The target is a DUF86 domain-containing protein from Candidatus Uhrbacteria.

Target sequence: MASKSDDLYIEHILEASDQIIHYVDGLDWQDFIQDRKTHDACIRQIEIIGEAAKRLSNNCTNAVDLPWKEITGTRDFLIHNYAEVDLRSLWTTIQEDIPVLKERLNNFLIGKTYL

Starting nanobody, numbered sequentially along the chain: EVQLVESGGGLVQAGESLRLSCAASGSISNIRAMGWYRQPPGKQREGVAAIFNSGVTVYAESVKGRFAISKANAKNTVYLQMNSLRPEDTAVYYCKVVTELGDYWGQGTQVTVSS

Predicted complex (target, then binder):
């Protein structure tokens, strides 16, 4: 029951992570700073990640070594003064944090006996 | 109830490829995920790859880059493309279908990889 709900939220996190990676595929920093649609799309996916992470059970969050408080608050960290986006922090999140998130959640899902 | 028909196992030499198929029929409207597990000789059954209804895929570390899971939604069939096979991939491979009502397993198909 709780593990099936956790699996659904993890699927949402993985799907959102894959979308972010797709959106920035082939972009360097100079390309990225000029691409407002990509900024907005990535932020929406980060919001989905944060909301799904809030709904994970303690059993799941205790079993997966990730900074869950930071994950749930990433959207608020990235957006200042209503609509201003910290592009450097967004880029760092995408390049450094999203791949680790994906790897850890992939390993959790495939390690469960009922997957 | 869900019925599973597996195919594609056999004896191959190291470095060769095989493709496993598993077709699901019956009460399949509630499928959440389809996947493959394997039981090597003398070892516990382990997860190999899974694909969720959303299209999200997960893989065991030992098979990443060599195996690819896919599905044909119109046929309710999951495939496992196994490339660059190694003797340690020798196992009975089981198809698994996860539904809201329960999990279903195939009968297993032997894959033997000789050097």
């Amino acid at each position: 029951m709780a593990s099936k709900s956790d699996d659904l939220y993890i699927e949402h996190i993985l799907e959102a992570s894959d979308q972010i990676i797709h959106y920035v595929d082939g972009l360097d920093w100079q390309d990225f700073i000029q691409d407002r649609k990509t900024h907005d799309a990535c932020i929406r996916q980060i919001e989905i990640i944060g909301e799904a992470a809030k709904r994970l059970s303690n059993n799941c969050t205790n079993a997966v070594d990730l900074p869950w408080k930071e994950i749930t608050g990433t959207r608020d960290f990235l957006i200042h003064n209503y609509a201003e986006v910290d592009l450097r922090s967004l880029w760092t999140t995408i390049q450094e944090d999203i791949p680790v998130l994906k790897e850890r959640l992939n390993n959790f899902l495939i390690g469960k006996t009922y997957l | 109830e869900v019925q599973l028909v597996e195919s594609g196992g056999g004896l191959v030499q190291a470095g060769e490829s095989l493709r496993l198929s598993c077709a699901a029929s019956g009460s399949i409207s509630n499928i959440r995920a389809m996947g493959w597990y394997r039981q090597p000789p003398g070892k516990q059954r382990e997860g190999v790859a899974a694909i969720f209804n959303s299209g999200v895929t997960v893989y065991a570390e030992s098979v990443k880059g060599r195996f690819a899971i896919s599905k044909a939604n119109a046929k309710n069939t999951v495939y496992l493309q196994m490339n660059s096979l190694r003797p340690e991939d020798t196992a009975v491979y089981y198809c698994k279908v996860v539904t809201e009502l329960g999990d279903y397993w195939g009968q297993g198909t032997q894959v033997t990889v000789s050097s």

All structures and binding effects described here are computed predictions, not laboratory measurements.

The first mutant, Y59W in the nanobody's CDR2, comes out ahead in the prediction and becomes the reference. Tyrosine and tryptophan both hydrogen bond to target N106 through their backbone, so the larger ring adds no evident contact. Elsewhere, binder Y37 and K96 lose hydrogen bonds to the backbone of target L115 and Y114, respectively, and binder F52 comes off L115. None of this explains the gain.

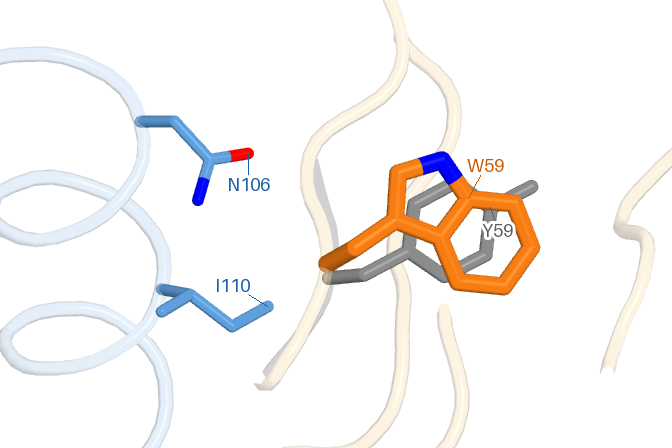
Y59W beside target N106 and I110, with the old side chain in gray, the new one in orange and target residues in blue. In every panel, a dashed line is a polar contact in that particular model; a bond that most other predictions lack is treated as absent in the text.

R32H+T99I, in CDR1 and CDR3, is computed to be unfavorable. Histidine only grazes target L8, as arginine did. I99 makes a backbone hydrogen bond to target K4, which threonine was hardly touching, and framework E61 no longer sits near the like charge of target E103. Both changes look helpful, so the loss is unexplained and cannot be assigned to either substitution. The pair is dropped.

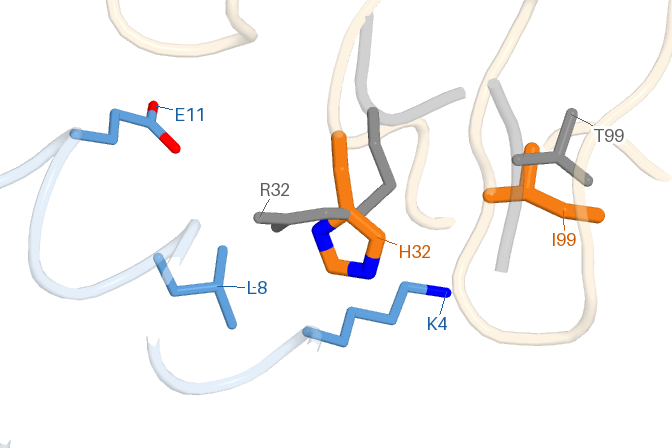
R32H+T99I with target K4, L8 and E11.

With S54E in CDR2, predicted binding is much weaker. The serine lies at the edge of target E15, and the glutamate mutant has no reliably placed complex to inspect. A longer, negative side chain is plausibly repelled by E11 and E15 on this target helix. Serine stays.

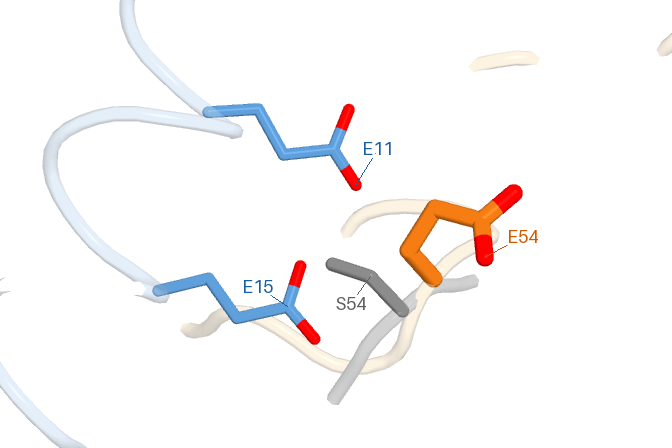
S54E with target E11 and E15.

R32M in CDR1 gives a predicted gain. Where arginine brushed target L8, methionine lies against target K4. Binder D103 also forms a salt bridge with K4, binder K96 packs against target Y114, and binder E61 is no longer close to target E103. A neutral, flexible side chain probably suits the hydrocarbon stem of the lysine better than another positive charge does. This mutant is the new reference.

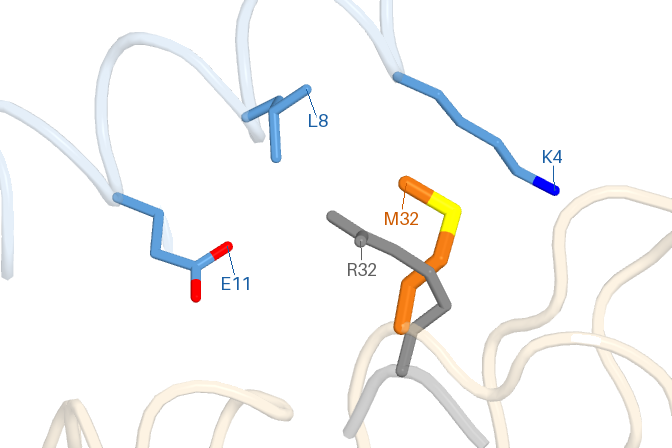
R32M with target K4, L8 and E11.

V58I in CDR2 leaves predicted binding essentially unchanged. Both side chains rest on target N106, L109 and I110, a largely nonpolar patch of helix. The extra carbon seems to fit without adding anything useful, and the reference keeps valine.

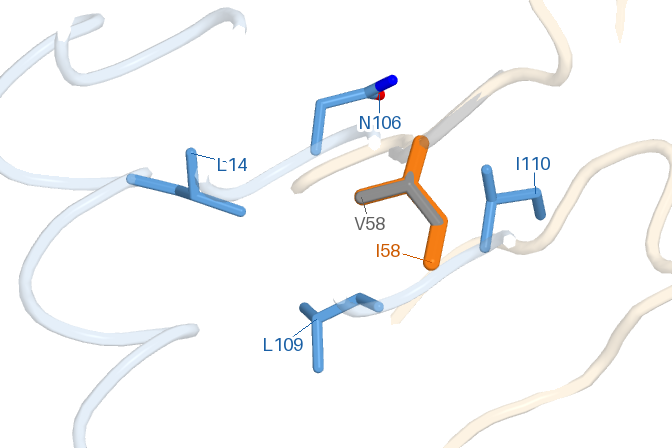
V58I with target L14, N106, L109 and I110.

A large predicted loss follows from E100W in CDR3. The glutamate makes only glancing contact with target M1 and K4, and with tryptophan the model cannot place the nanobody with confidence. The bulky ring may not fit here, or the negative charge may be useful near K4, but the contacts cannot settle it. The substitution is discarded.

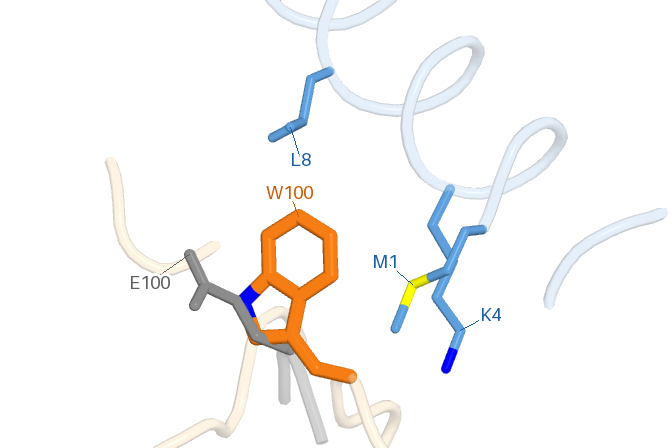
E100W with target M1, K4 and L8.

S54E, now on the reference carrying M32, comes out far behind in the prediction. In this background the serine hydrogen bonds to target E11 through both its backbone and its hydroxyl. Glutamate again yields no trustworthy binding pose. It would replace a small hydrogen bond donor with a carboxylate facing another carboxylate, a likely reason for the loss, and S54 is retained.

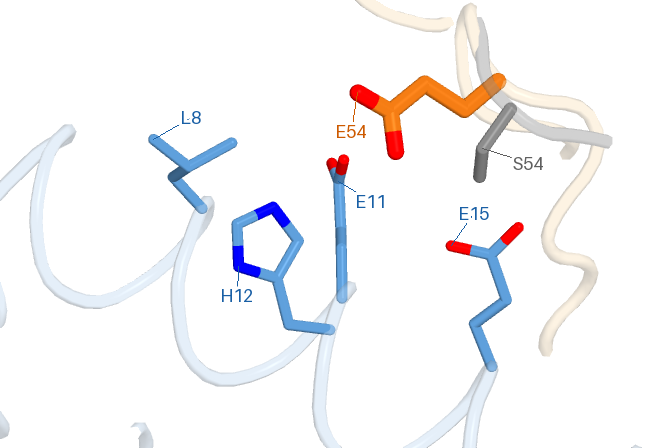
S54E with target L8, E11, H12 and E15.

Predicted binding is weaker for D103S in the binder's CDR3. The aspartate forms a salt bridge with target K4, whereas the shorter, neutral serine has no lasting contact with the target. This suggests that the charge pair contributes to binding, and the reference keeps it.

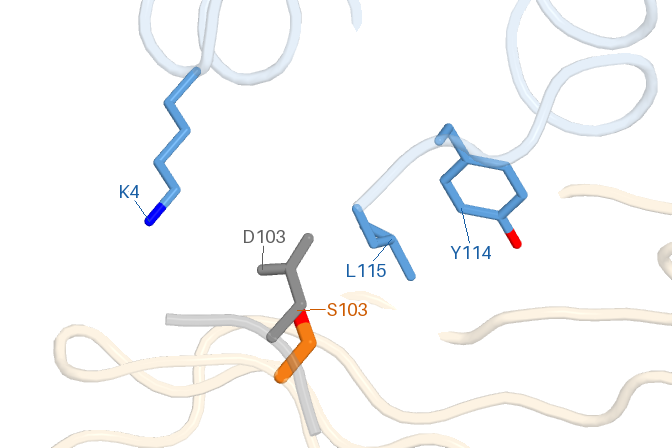
D103S with target K4, Y114 and L115.

The CDR3 mutant K96R+V98D is computed to be favorable. Arginine packs against target Y114 as lysine did, and aspartate, like valine, only skims target K4. The flat guanidinium group may suit the tyrosine ring, and an additional acid may complement K4 from a distance. Still, the contacts are unchanged and neither substitution can be credited alone. Both enter the reference.

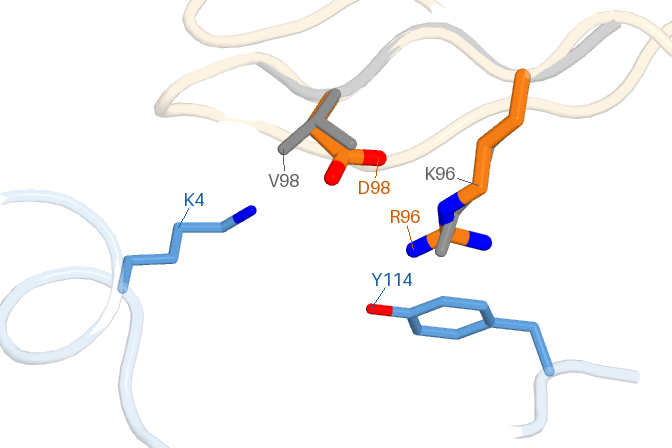
K96R+V98D with target K4 and Y114.

On this updated reference, V58I is neutral in the prediction. Isoleucine again covers the same target residues as valine, N106, L109 and I110. The site appears to accept either branched hydrophobic side chain, and valine remains.

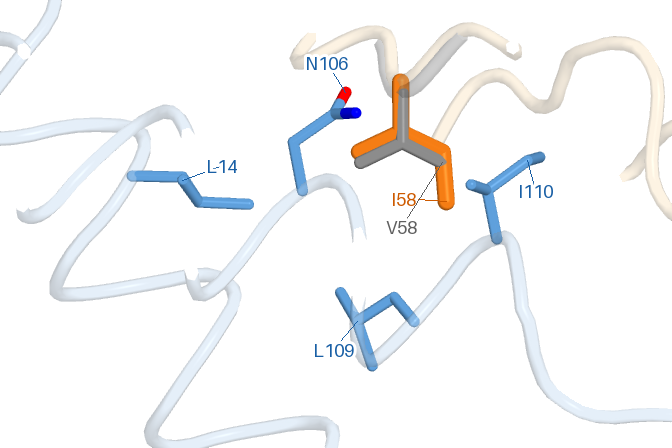
V58I with target L14, N106, L109 and I110.

The reversion W59Y gives a predicted loss, so tryptophan stays. The backbone hydrogen bond to target N106 is present with either residue. The preference for tryptophan over tyrosine thus holds in a second background, though still without a contact to account for it.

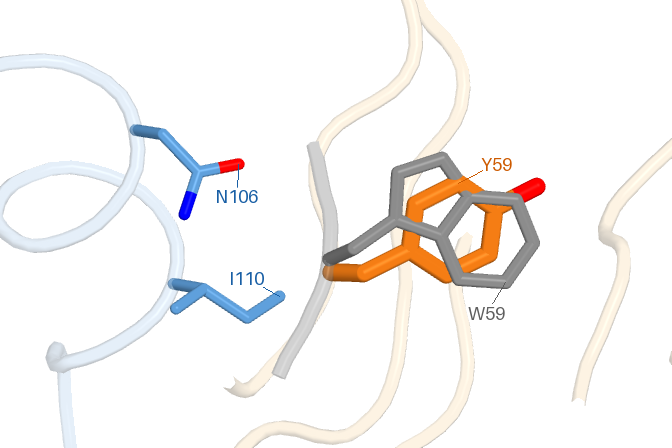
W59Y with target N106 and I110.

M32R+R96K, which restores two starting residues, falls behind in the prediction and is set aside. Arginine at 32 gives up most of methionine's contact with target K4, while lysine at 96 still lies against target Y114. Binder S54 also loses its backbone hydrogen bond to target E11. The result agrees with the earlier advantage of methionine, but does not show whether position 96 contributes.

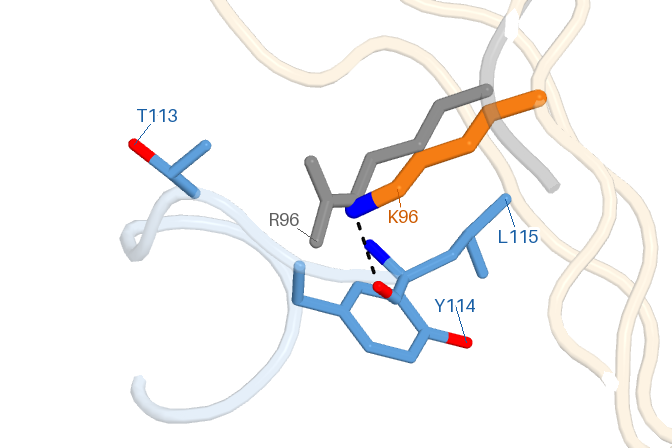
The R96K substitution with target T113, Y114 and L115.

With W59D, predicted binding is about the same, and the reference is unchanged. Aspartate preserves the backbone hydrogen bond to target N106, which requires no particular side chain. Since a small acid does about as well as tryptophan, ring size or hydrophobic burial is an unlikely explanation for tryptophan's advantage over tyrosine.

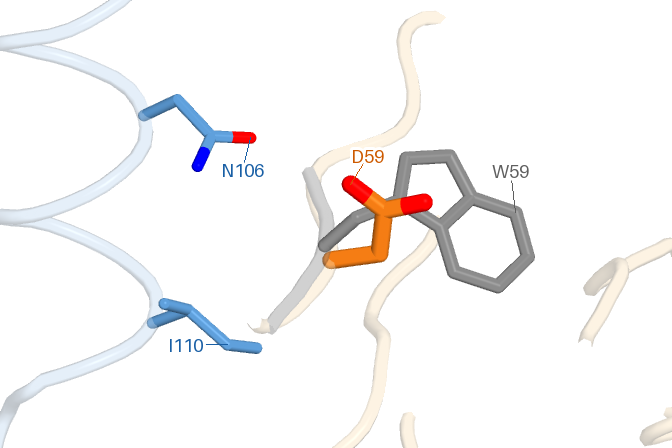
W59D with target N106 and I110.

M32Q is computed to be unfavorable. Glutamine is close to methionine in length, but its contact with target K4 is marginal. It is also neutral, so removing arginine's charge is probably not the whole benefit of methionine. Nonpolar packing along the lysine seems to matter, and M32 is kept.

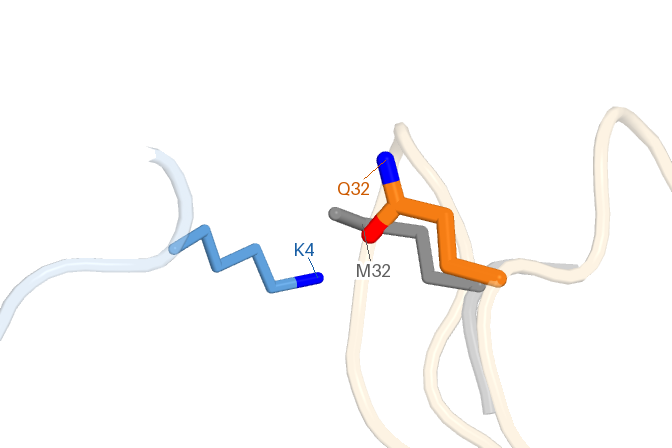
M32Q with target K4.

For V58A, the predicted loss is large. Valine sits snugly against target N106, L109 and I110, while alanine hardly reaches them. Taken with the neutral isoleucine mutants, this suggests that the patch needs a hydrophobic side chain of about valine's size to cover it. The reference retains V58.

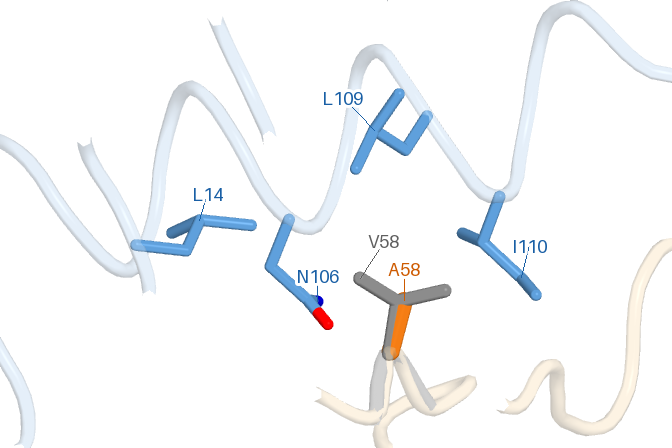
V58A with target L14, N106, L109 and I110.

R96N+D103K in CDR3 comes out behind in the prediction. Asparagine loses most of arginine's contact with target Y114. Lysine at binder position 103 cannot form the salt bridge to target K4 and lies against target L115 instead. Binder D98 now pairs with K4, but this apparently does not compensate. Either substitution could be responsible, and neither is carried forward.

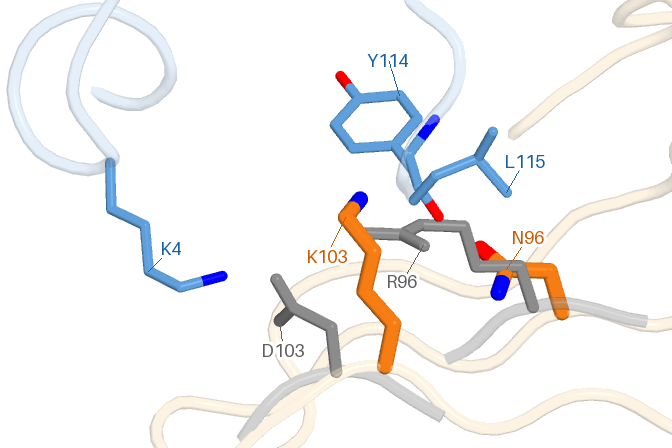
R96N+D103K with target K4, Y114 and L115.

A33K in CDR1 makes predicted binding stronger and becomes the reference. Alanine has no persistent contact with the target, whereas lysine reaches far enough to form a salt bridge with target D7 and a hydrogen bond with target Y114. It thereby links the target's N-terminal helix to its C-terminal loop. These bonds appear to outweigh two costs: binder D98 now sits near the like charge of D7, and binder V58 loses its packing against target I110.

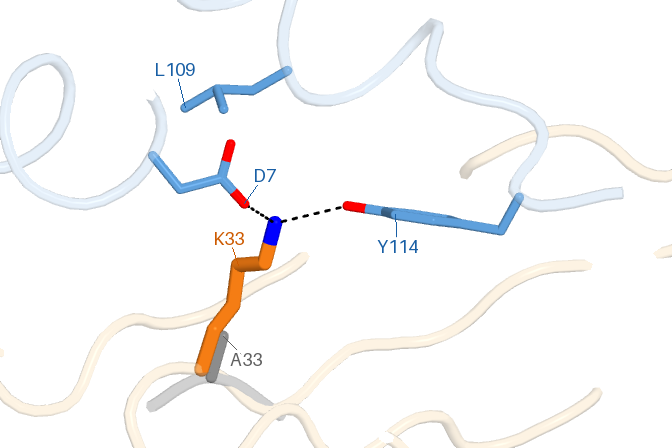
A33K with target D7, L109 and Y114.

The best design of the run is therefore R32M+A33K+Y59W+K96R+V98D. Its predicted binding is much stronger than that of the starting nanobody, and its interface is modelled with confidence.

Final sequence: EVQLVESGGGLVQAGESLRLSCAASGSISNIMKMGWYRQPPGKQREGVAAIFNSGVTVWAESVKGRFAISKANAKNTVYLQMNSLRPEDTAVYYCRVDTELGDYWGQGTQVTVSS

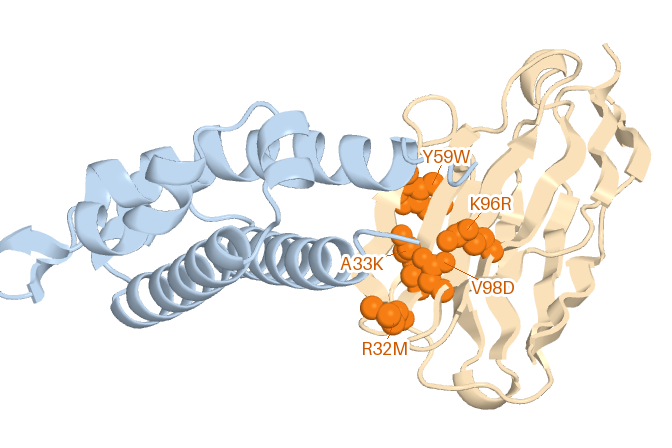
The whole final complex, with the target in pale blue, the binder in pale orange and the side chains that differ from the start as orange spheres.

The predictions favor a binder that matches the charges along the target's N-terminal helix one by one. Target K4 is best served by methionine packing at binder position 32 and an acid at 103, with the backbone of T99 adding a hydrogen bond. Target D7 favors a long, positive side chain at 33, and target E11 a small hydrogen bond donor such as serine at 54.

Nonpolar contacts carry much of the rest. Binder position 58 needs valine or isoleucine against target N106 and L109. In the final model, binder F52 lies against target D7, E11 and L109, and binder V56 against target L14 and E15. Target Y114 is packed by binder Y37, R96 and W105, although none of these was varied alone. Position 59 binds target N106 through its backbone, and tryptophan or aspartate is preferred there to tyrosine for reasons the contacts do not reveal.

The predictions argue most strongly against glutamate at 54, alanine at 58 and tryptophan at 100. They also disfavor arginine or glutamine at 32, and giving up the acid at binder position 103 that pairs with target K4.